User: The target is the TP901-1 family phage major tail protein, or possibly one domain of it: MSKPKAVLGKDFMMFTDGKAIALSTSCKLSLSSETIDTQSKDSGIWTEKDIKKLSWNGSSENLFSADANANSYDTLFALMIARKPIAVKFGIPTNKDSEELPEAGWTPPASGAYSGEALITSLELNAPDGDKVTFSASFEGTGPLSKDKSAG

The starting design is a 64-residue minibinder: MRLEFEVNGASAIFNFSDERVRRMRRRFIQRLPDGRLVYLRRDGDELVLAIDDDAEILGRPRIN

This is the structural model for those sequences.
């Protein structure tokens, strides 16, 4: 058996409505728990807590693409304005080892992905003079985040 | 210069050079699914995020 291998950042991608976000340079998935104090006289000097609520959020950093069919700023802006929940997946595309970018783009993970629904809460466009246009998108999870069963 | 607008409970944020913002009168941002266009445009001394008809403002700058 070989030693565990790290997942490379280039292979871990964010998909919205089944498409990878175009020209993404990084993505982040964050899970949080909110706790509530259950302190009583029996706790002594130590804090006691229970889980009150679970939440998750995501974000991506991306180069801007003006292609009409790209899953980029324009697509996400329209979704943000409409306040539409979107299907989100985080994981490794099934075609991660393609020598060239596939014509149809990256294929959503078959297994081992984190999936949920989210709302876009922020889009930030960066357009510095004399440099590439980039944008970041923030997603707030609505409902559960599920992990697909890992396949071999 | 960072321009931040509240739109339907979300944040639309734009970072342009100070010179570009100072010169900006009207900048196309996006075409909505119904065909209407979204622009940054002047409303007095400030930029607002607005739809085709200048009377309809989609978002105003956030107060920090």
């Amino acid at each position: 058996m070989s030693k565990p291998k790290a997942v490379l950042g280039k292979d871990f991608m964010m998909f919205t409505d089944g498409k990878a976000i175009a020209l993404s340079t990084s993505c982040k998935l964050s899970l949080s728990s909110e706790t509530i104090d259950t302190q009583s006289k029996d706790s002594g000097i130590w804090t006691e807590k229970d889980i009150k609520k679970l939440s998750w959020n995501g974000s991506s950093e991306n180069l801007f693409s003006a292609d009409a069919n790209a899953n980029s700023y324009d697509t996400l802006f329209a979704l943000m304005i409409a306040r539409k929940p979107i299907a989100v997946k985080f994981g490794i595309p099934t075609n991660k080892d393609s020598e060239e970018l596939p014509e149809a783009g990256w294929t959503p993970p078959a297994s081992g992905a984190y999936s949920g629904e989210a709302l876009i809460t922020s889009l930030e466009l960066n357009a510095p003079d004399g440099d590439k246009v980039t944008f970041s998108a923030s997603f707030e999870g609505t409902g559960p985040l599920s992990k697909d069963k890992s396949a071999g | 210069m960072r321009l931040e607008f509240e739109v339907n409970g979300a944040s639309a944020i734009f970072n342009f050079s100070d010179e570009r913002v100072r010169r900006m009168r009207r900048r196309f941002i996006q075409r909505l699914p119904d065909g209407r266009l979204v622009y940054l445009r002047r409303d007095g001394d400030e930029l607002v995020l607005a739809i085709d008809d200048d009377a309809e403002i989609l978002g105003r700058p956030r107060i920090n």

Where do they meet?

Advisor: The binder's second strand pairs with a target strand running from I120 to N126, followed by a loop holding A127 to D129. Alongside lies a helical patch of the target, with Y73, D74, F77, A78, M80 and I81, and nearby R83. Every structure and outcome here is a computed prediction, not a laboratory measurement.

User: The binder's R2, in its first strand, forms a salt bridge with the target's E124. Is R2S bad news for binding?

Advisor: Yes, predicted binding suffers. S2 makes no lasting contact with the target. Serine is short and uncharged, so the lost charge pairing is the likely cause. The starting design remains the current lead.

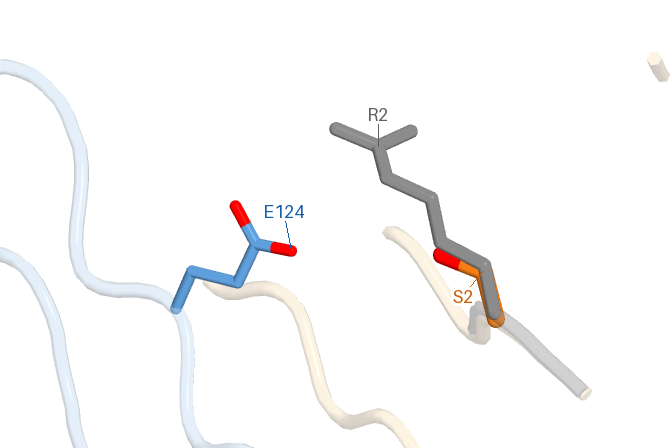
R2S near the target's E124, with the old side chain in gray, the new one in orange and target residues in blue. Only one of the repeated predictions is pictured each time, with dashes for its possible hydrogen bonds; the text counts only contacts that most of the models share.

User: The binder's L58, in its sixth strand, only grazes the target's I81. Tell me whether L58I affects binding.

Advisor: It doesn't appear to: predicted binding is about the same. I58 has no consistent target contact, and the binder's Q30 loses its hydrogen bond to the backbone of the target's D74. Neither contact seems to matter much. The mutation is not kept.

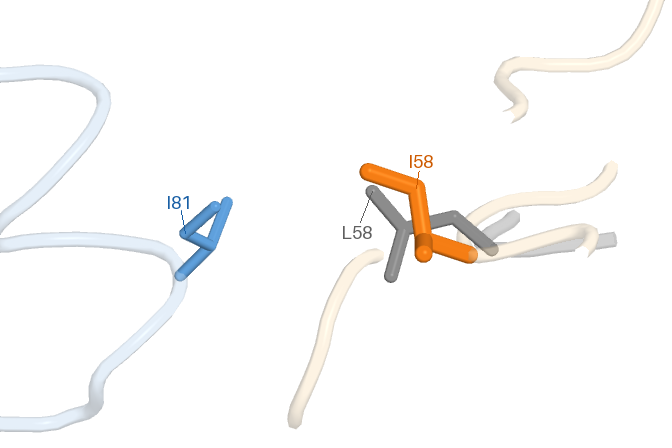
L58I beside the target's I81.

User: The binder's N15, in the pairing strand, hydrogen bonds to the target's E124 and N126, rests against N126, and makes backbone bonds with L125 and A127. Does N15K reduce affinity?

Advisor: Yes, predicted affinity decreases. K15 keeps the backbone bonds, lies against E124 and N126, and forms a salt bridge with E124, but asparagine's side-chain hydrogen bonds are gone. The binder's R2 loses its own bridge to E124, while its L32 gains contact with the target's F77. Lysine probably just displaces R2, giving up hydrogen bonds for no additional charge pair.

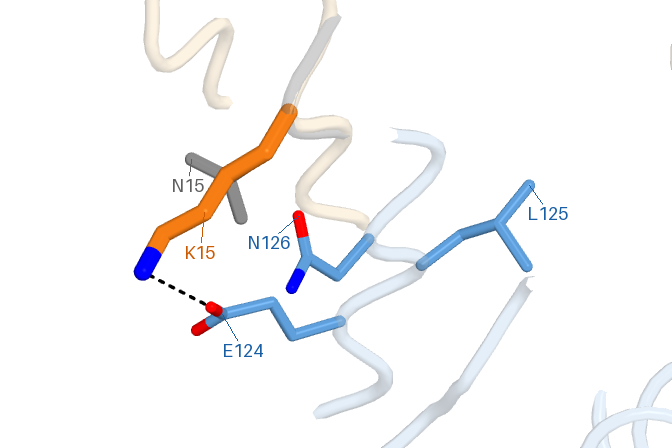
N15K with the target's E124, L125 and N126.

User: The binder's V7, in the first strand, sits against the target's I81. Does V7W compromise binding relative to the current lead?

Advisor: Yes, the predicted loss is large. The mutant has no reliable docked arrangement, so its contacts can't be described. Tryptophan may simply be too bulky for the space valine occupies.

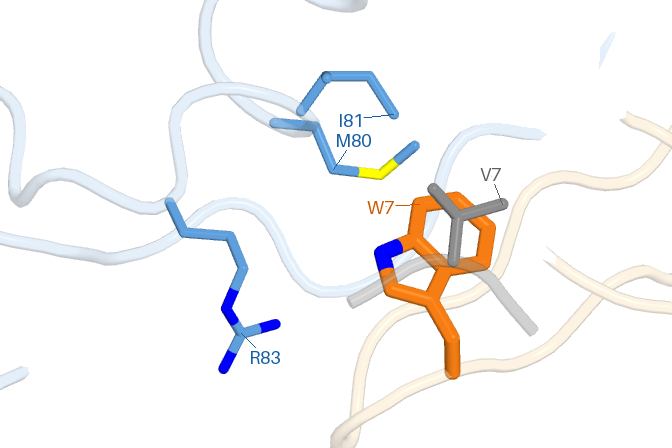
V7W near the target's M80, I81 and R83.

User: The binder's A10, early in the pairing strand, nestles against the target's M80 and T121. Is A10L bad news?

Advisor: Yes, predicted binding suffers badly, and the binder can no longer be placed with confidence. Alanine's methyl group probably fills a tight space, where leucine would push the strands apart.

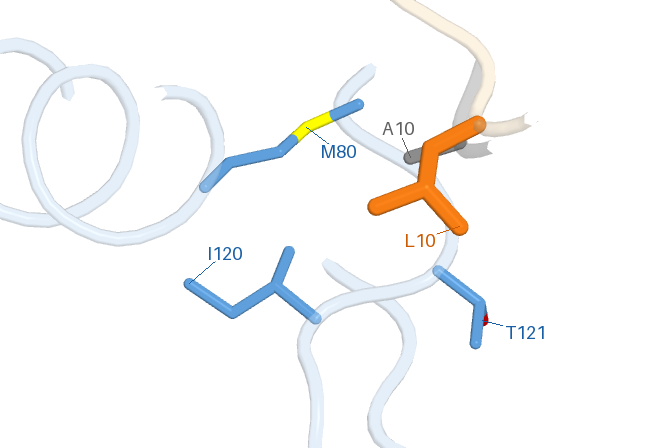
A10L with the target's M80, I120 and T121.

User: The binder's F14, also in that strand, leans on the target's L125. Tell me whether F14W affects binding.

Advisor: It seems to: modelled binding weakens. W14 still meets L125, reaches the target's Y73 and F77, and hydrogen bonds to Y73. Those added contacts don't explain the decline, though the larger ring might strain the surrounding fit.

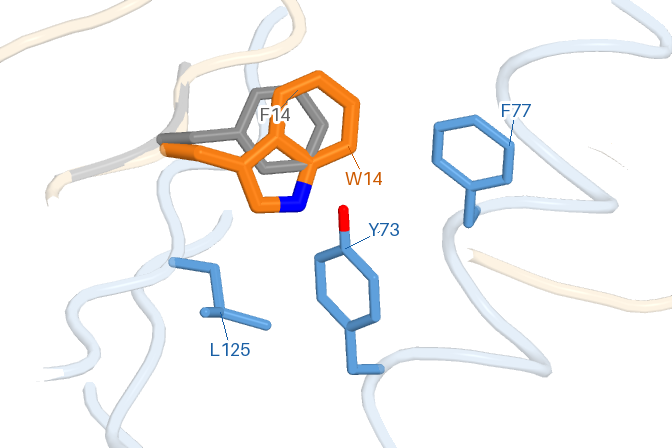
F14W among the target's Y73, F77 and L125.

User: The binder's P33, in a loop, rests on the target's A78. Does P33S reduce affinity?

Advisor: Yes, computed affinity falls. S33 has no stable contact with the target. Proline offers a nonpolar ring and stiffens the loop, and the small, polar serine likely gives up both benefits.

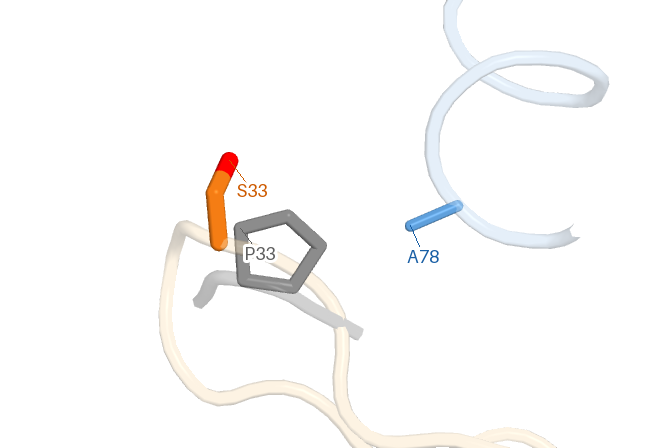
P33S beside the target's A78.

User: The binder's I13 makes backbone hydrogen bonds with the target's L123 and L125 and lies against E124. Does I13L compromise binding?

Advisor: Yes, severely in the prediction, which yields no trustworthy binding arrangement. That leaves no contacts to explain such a large effect from an isomer. One possibility is that isoleucine, which branches close to the backbone, holds the strand in its pairing shape better than leucine does.

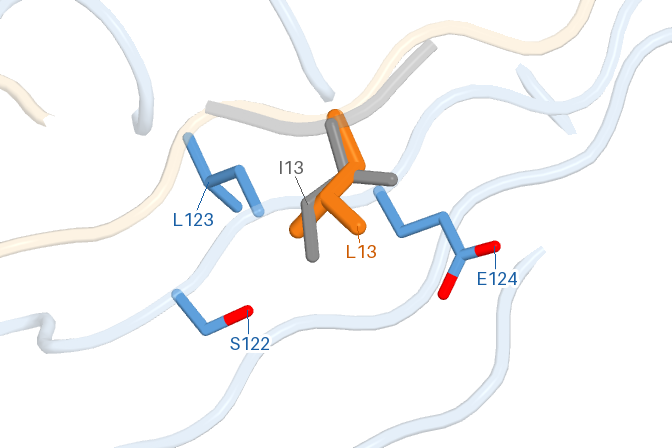
I13L across from the target's S122, L123 and E124.

User: Back to the binder's A10, against the target's M80 and T121. Is A10N bad news for binding?

Advisor: Yes, predicted binding suffers, though less than with leucine. N10 still touches M80 and T121 but adds no hydrogen bond. Both replacements are larger than alanine, which suggests that room is limited here.

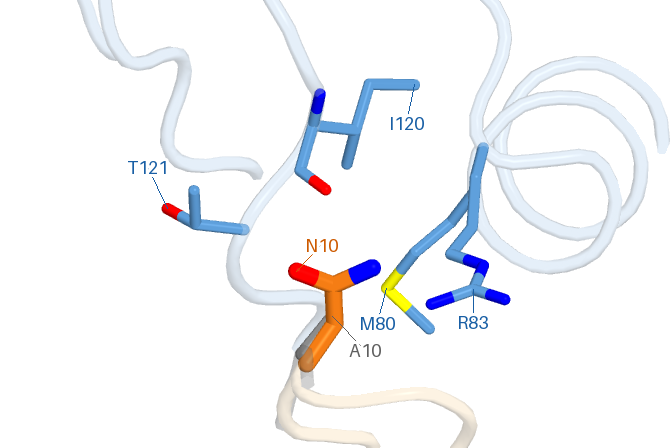
A10N with the target's M80, R83, I120 and T121.

User: The binder's N8, in a loop, hydrogen bonds to the backbone of the target's I81. It also lies against the target's R83 and bonds to it through its own backbone. Tell me whether N8Q affects binding.

Advisor: It seems to: predicted binding weakens. Q8 only brushes I81 and R83, and the hydrogen bonds disappear. Glutamine has the same amide one carbon farther out, which probably spoils the geometry of this turn.

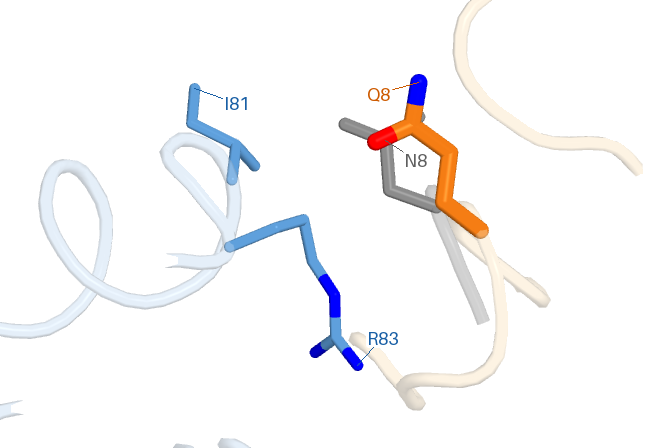
N8Q near the target's I81 and R83.

User: The binder's A12, in the pairing strand, lightly touches the target's F77, M80 and L123. Does A12I reduce affinity?

Advisor: Yes, affinity is expected to drop. I12 presses more fully on F77 and M80, but the binder's V7 loses its packing against the target's I81. The extra bulk may wedge neighboring surfaces apart. The starting design is still the current lead.

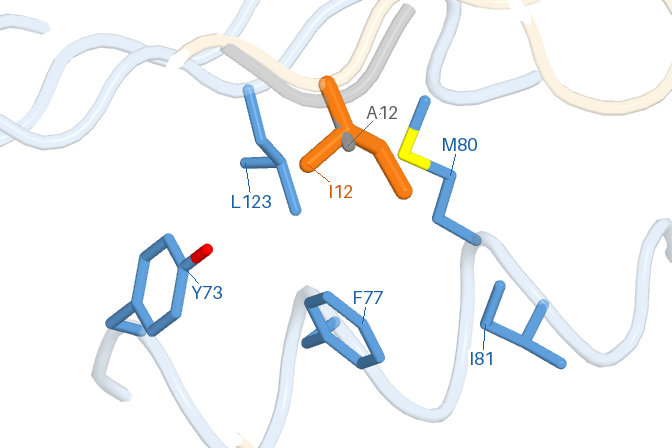
A12I among the target's Y73, F77, M80, I81 and L123.

User: The binder's Q30, in its third strand, lies against the target's D74 and F77 and hydrogen bonds to the D74 backbone. Does Q30L compromise binding relative to the current lead?

Advisor: No, it's a predicted improvement. L30 gives up the hydrogen bond but stays against D74 and F77. The binder's L58 now meets F77 too, while its N15 stops packing against the target's N126. Covering the aromatic F77 with nonpolar side chains is likely worth more than the lost bond. This mutant becomes the current lead.

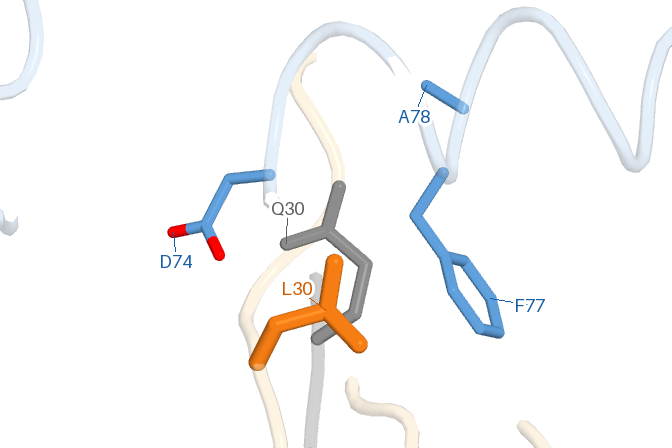
Q30L with the target's D74, F77 and A78.

User: The binder's P61, in the sixth strand, has no regular contact with the target. Is P61A bad news for the current lead?

Advisor: No, good news: predicted binding rises. A61 doesn't engage the target either, so contacts offer no explanation. Proline lacks a backbone hydrogen bond donor and often disturbs strands, so alanine may steady the binder's own fold. The current lead now carries Q30L and P61A.

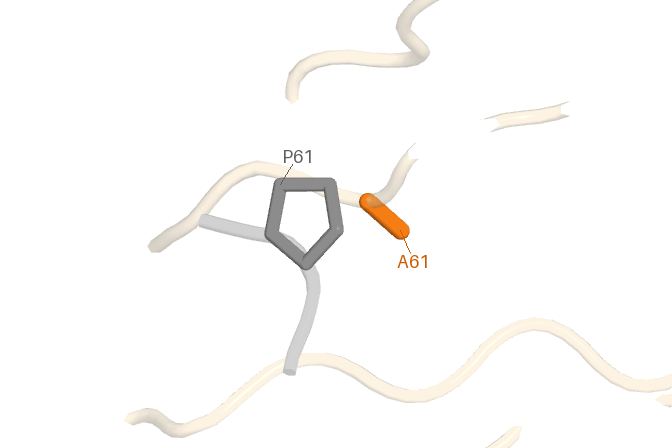
P61A, with no target residue close enough to be drawn.

User: The binder's L37, in its fourth strand, makes no sustained target contact. Tell me whether L37R affects binding.

Advisor: It doesn't appear to: computed binding roughly matches the current lead. R37 also stays clear of the target, which is probably why the added charge is tolerated. The mutation is not carried forward.

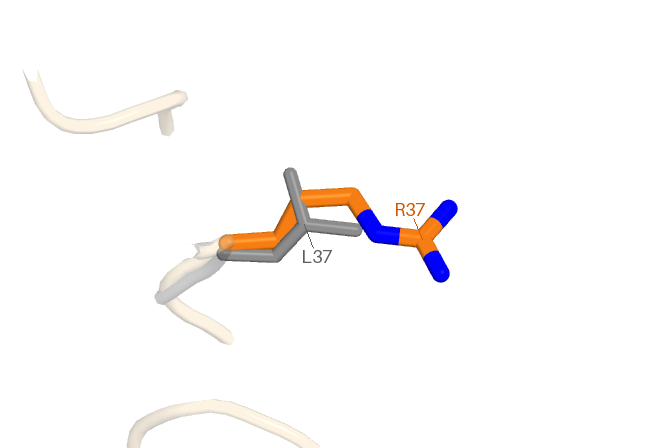
L37R, with no target residue near enough to be shown.

User: In the current lead, the binder's V7 only skims the target's I81. Does V7I reduce affinity?

Advisor: No, predicted affinity seems steady. I7 sits more firmly against I81, without a clear benefit. Taken with V7W, this suggests room for an extra methyl group but not for a large ring system. The current lead keeps valine.

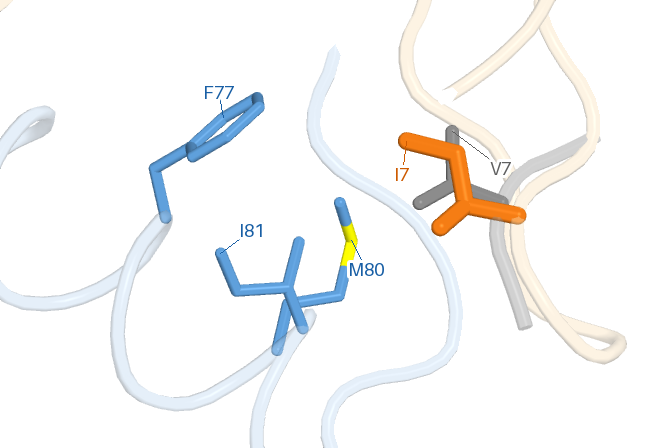
V7I near the target's F77, M80 and I81.

User: The binder's S17, in the loop after the pairing strand, hydrogen bonds to the target's D129. Does S17A compromise binding?

Advisor: No, it about matches the current lead in the prediction. A17 loses that bond and makes only glancing contact with the target's A127 and D129. The binder's R20, already a salt bridge partner of D129, now packs against it as well, which may compensate. Serine stays.

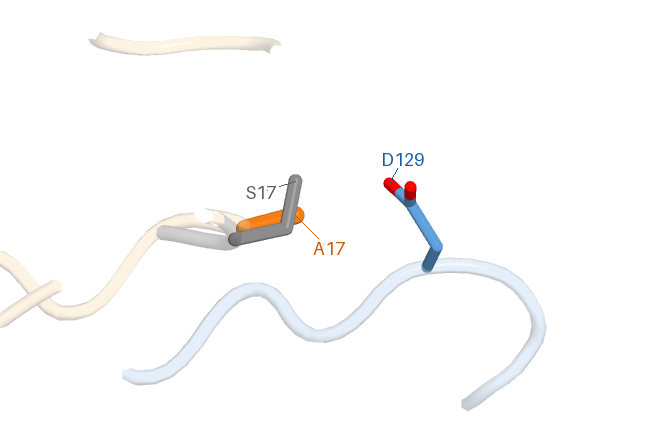
S17A beside the target's D129.

User: The binder's I13 still lies against the target's E124, with backbone bonds to L123 and L125. Is I13K bad news for binding?

Advisor: Yes, predicted binding suffers. K13 keeps those contacts but forms no salt bridge with E124, and the binder's N15 regains its packing against the target's N126. The contacts don't account for the loss. Like leucine, lysine lacks a branch next to the backbone, so weaker support for the strand could explain both results. The current lead is unchanged.

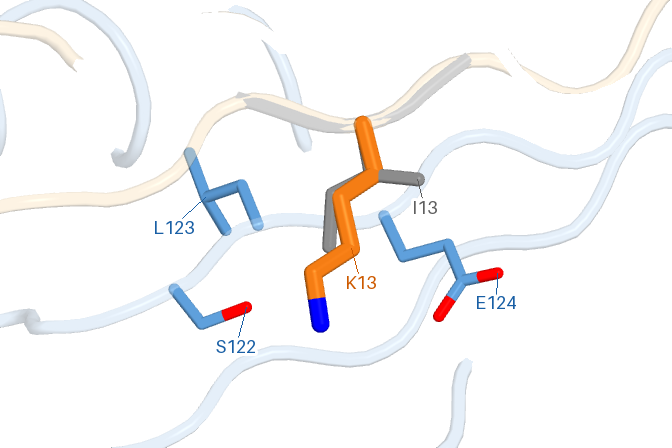
I13K across from the target's S122, L123 and E124.

User: Which design comes out best overall?

Advisor: The one with Q30L and P61A, predicted to bind far better than the start, with a confidently modelled interface: MRLEFEVNGASAIFNFSDERVRRMRRRFILRLPDGRLVYLRRDGDELVLAIDDDAEILGRARIN

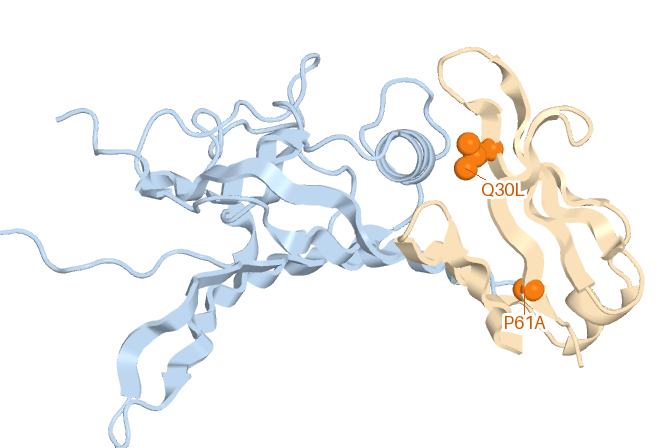
The whole final complex, with the target in pale blue, the binder in pale orange and side chains that differ from the start as orange spheres.

User: What does this target want from a binder?

Advisor: The predictions favor a strand whose backbone pairs with the target's T121, L123, L125 and A127, here through the binder's S11, I13 and N15. Along that strand they prefer small alanines at 10 and 12, branched isoleucine at 13, phenylalanine over tryptophan at 14, and asparagine at 15 to hydrogen bond with the target's E124 and N126. The binder's R2 supplies a useful positive charge for E124. Its R20 pairs with the target's D129, though it is never varied.

On the helical patch, they favor nonpolar cover. The binder's L30, V38 and L58 meet the target's F77, its L32 meets A78 and I81, and its P33 rests on A78. They also prefer asparagine at binder position 8, beside the target's R83, valine or isoleucine at 7, and alanine over proline at 61, away from the interface.

They disfavor extra bulk at binder positions 7, 10, 12 and 14, serine at 2 or 33, and lysine at 13 or 15, even with the target's acidic E124 close by.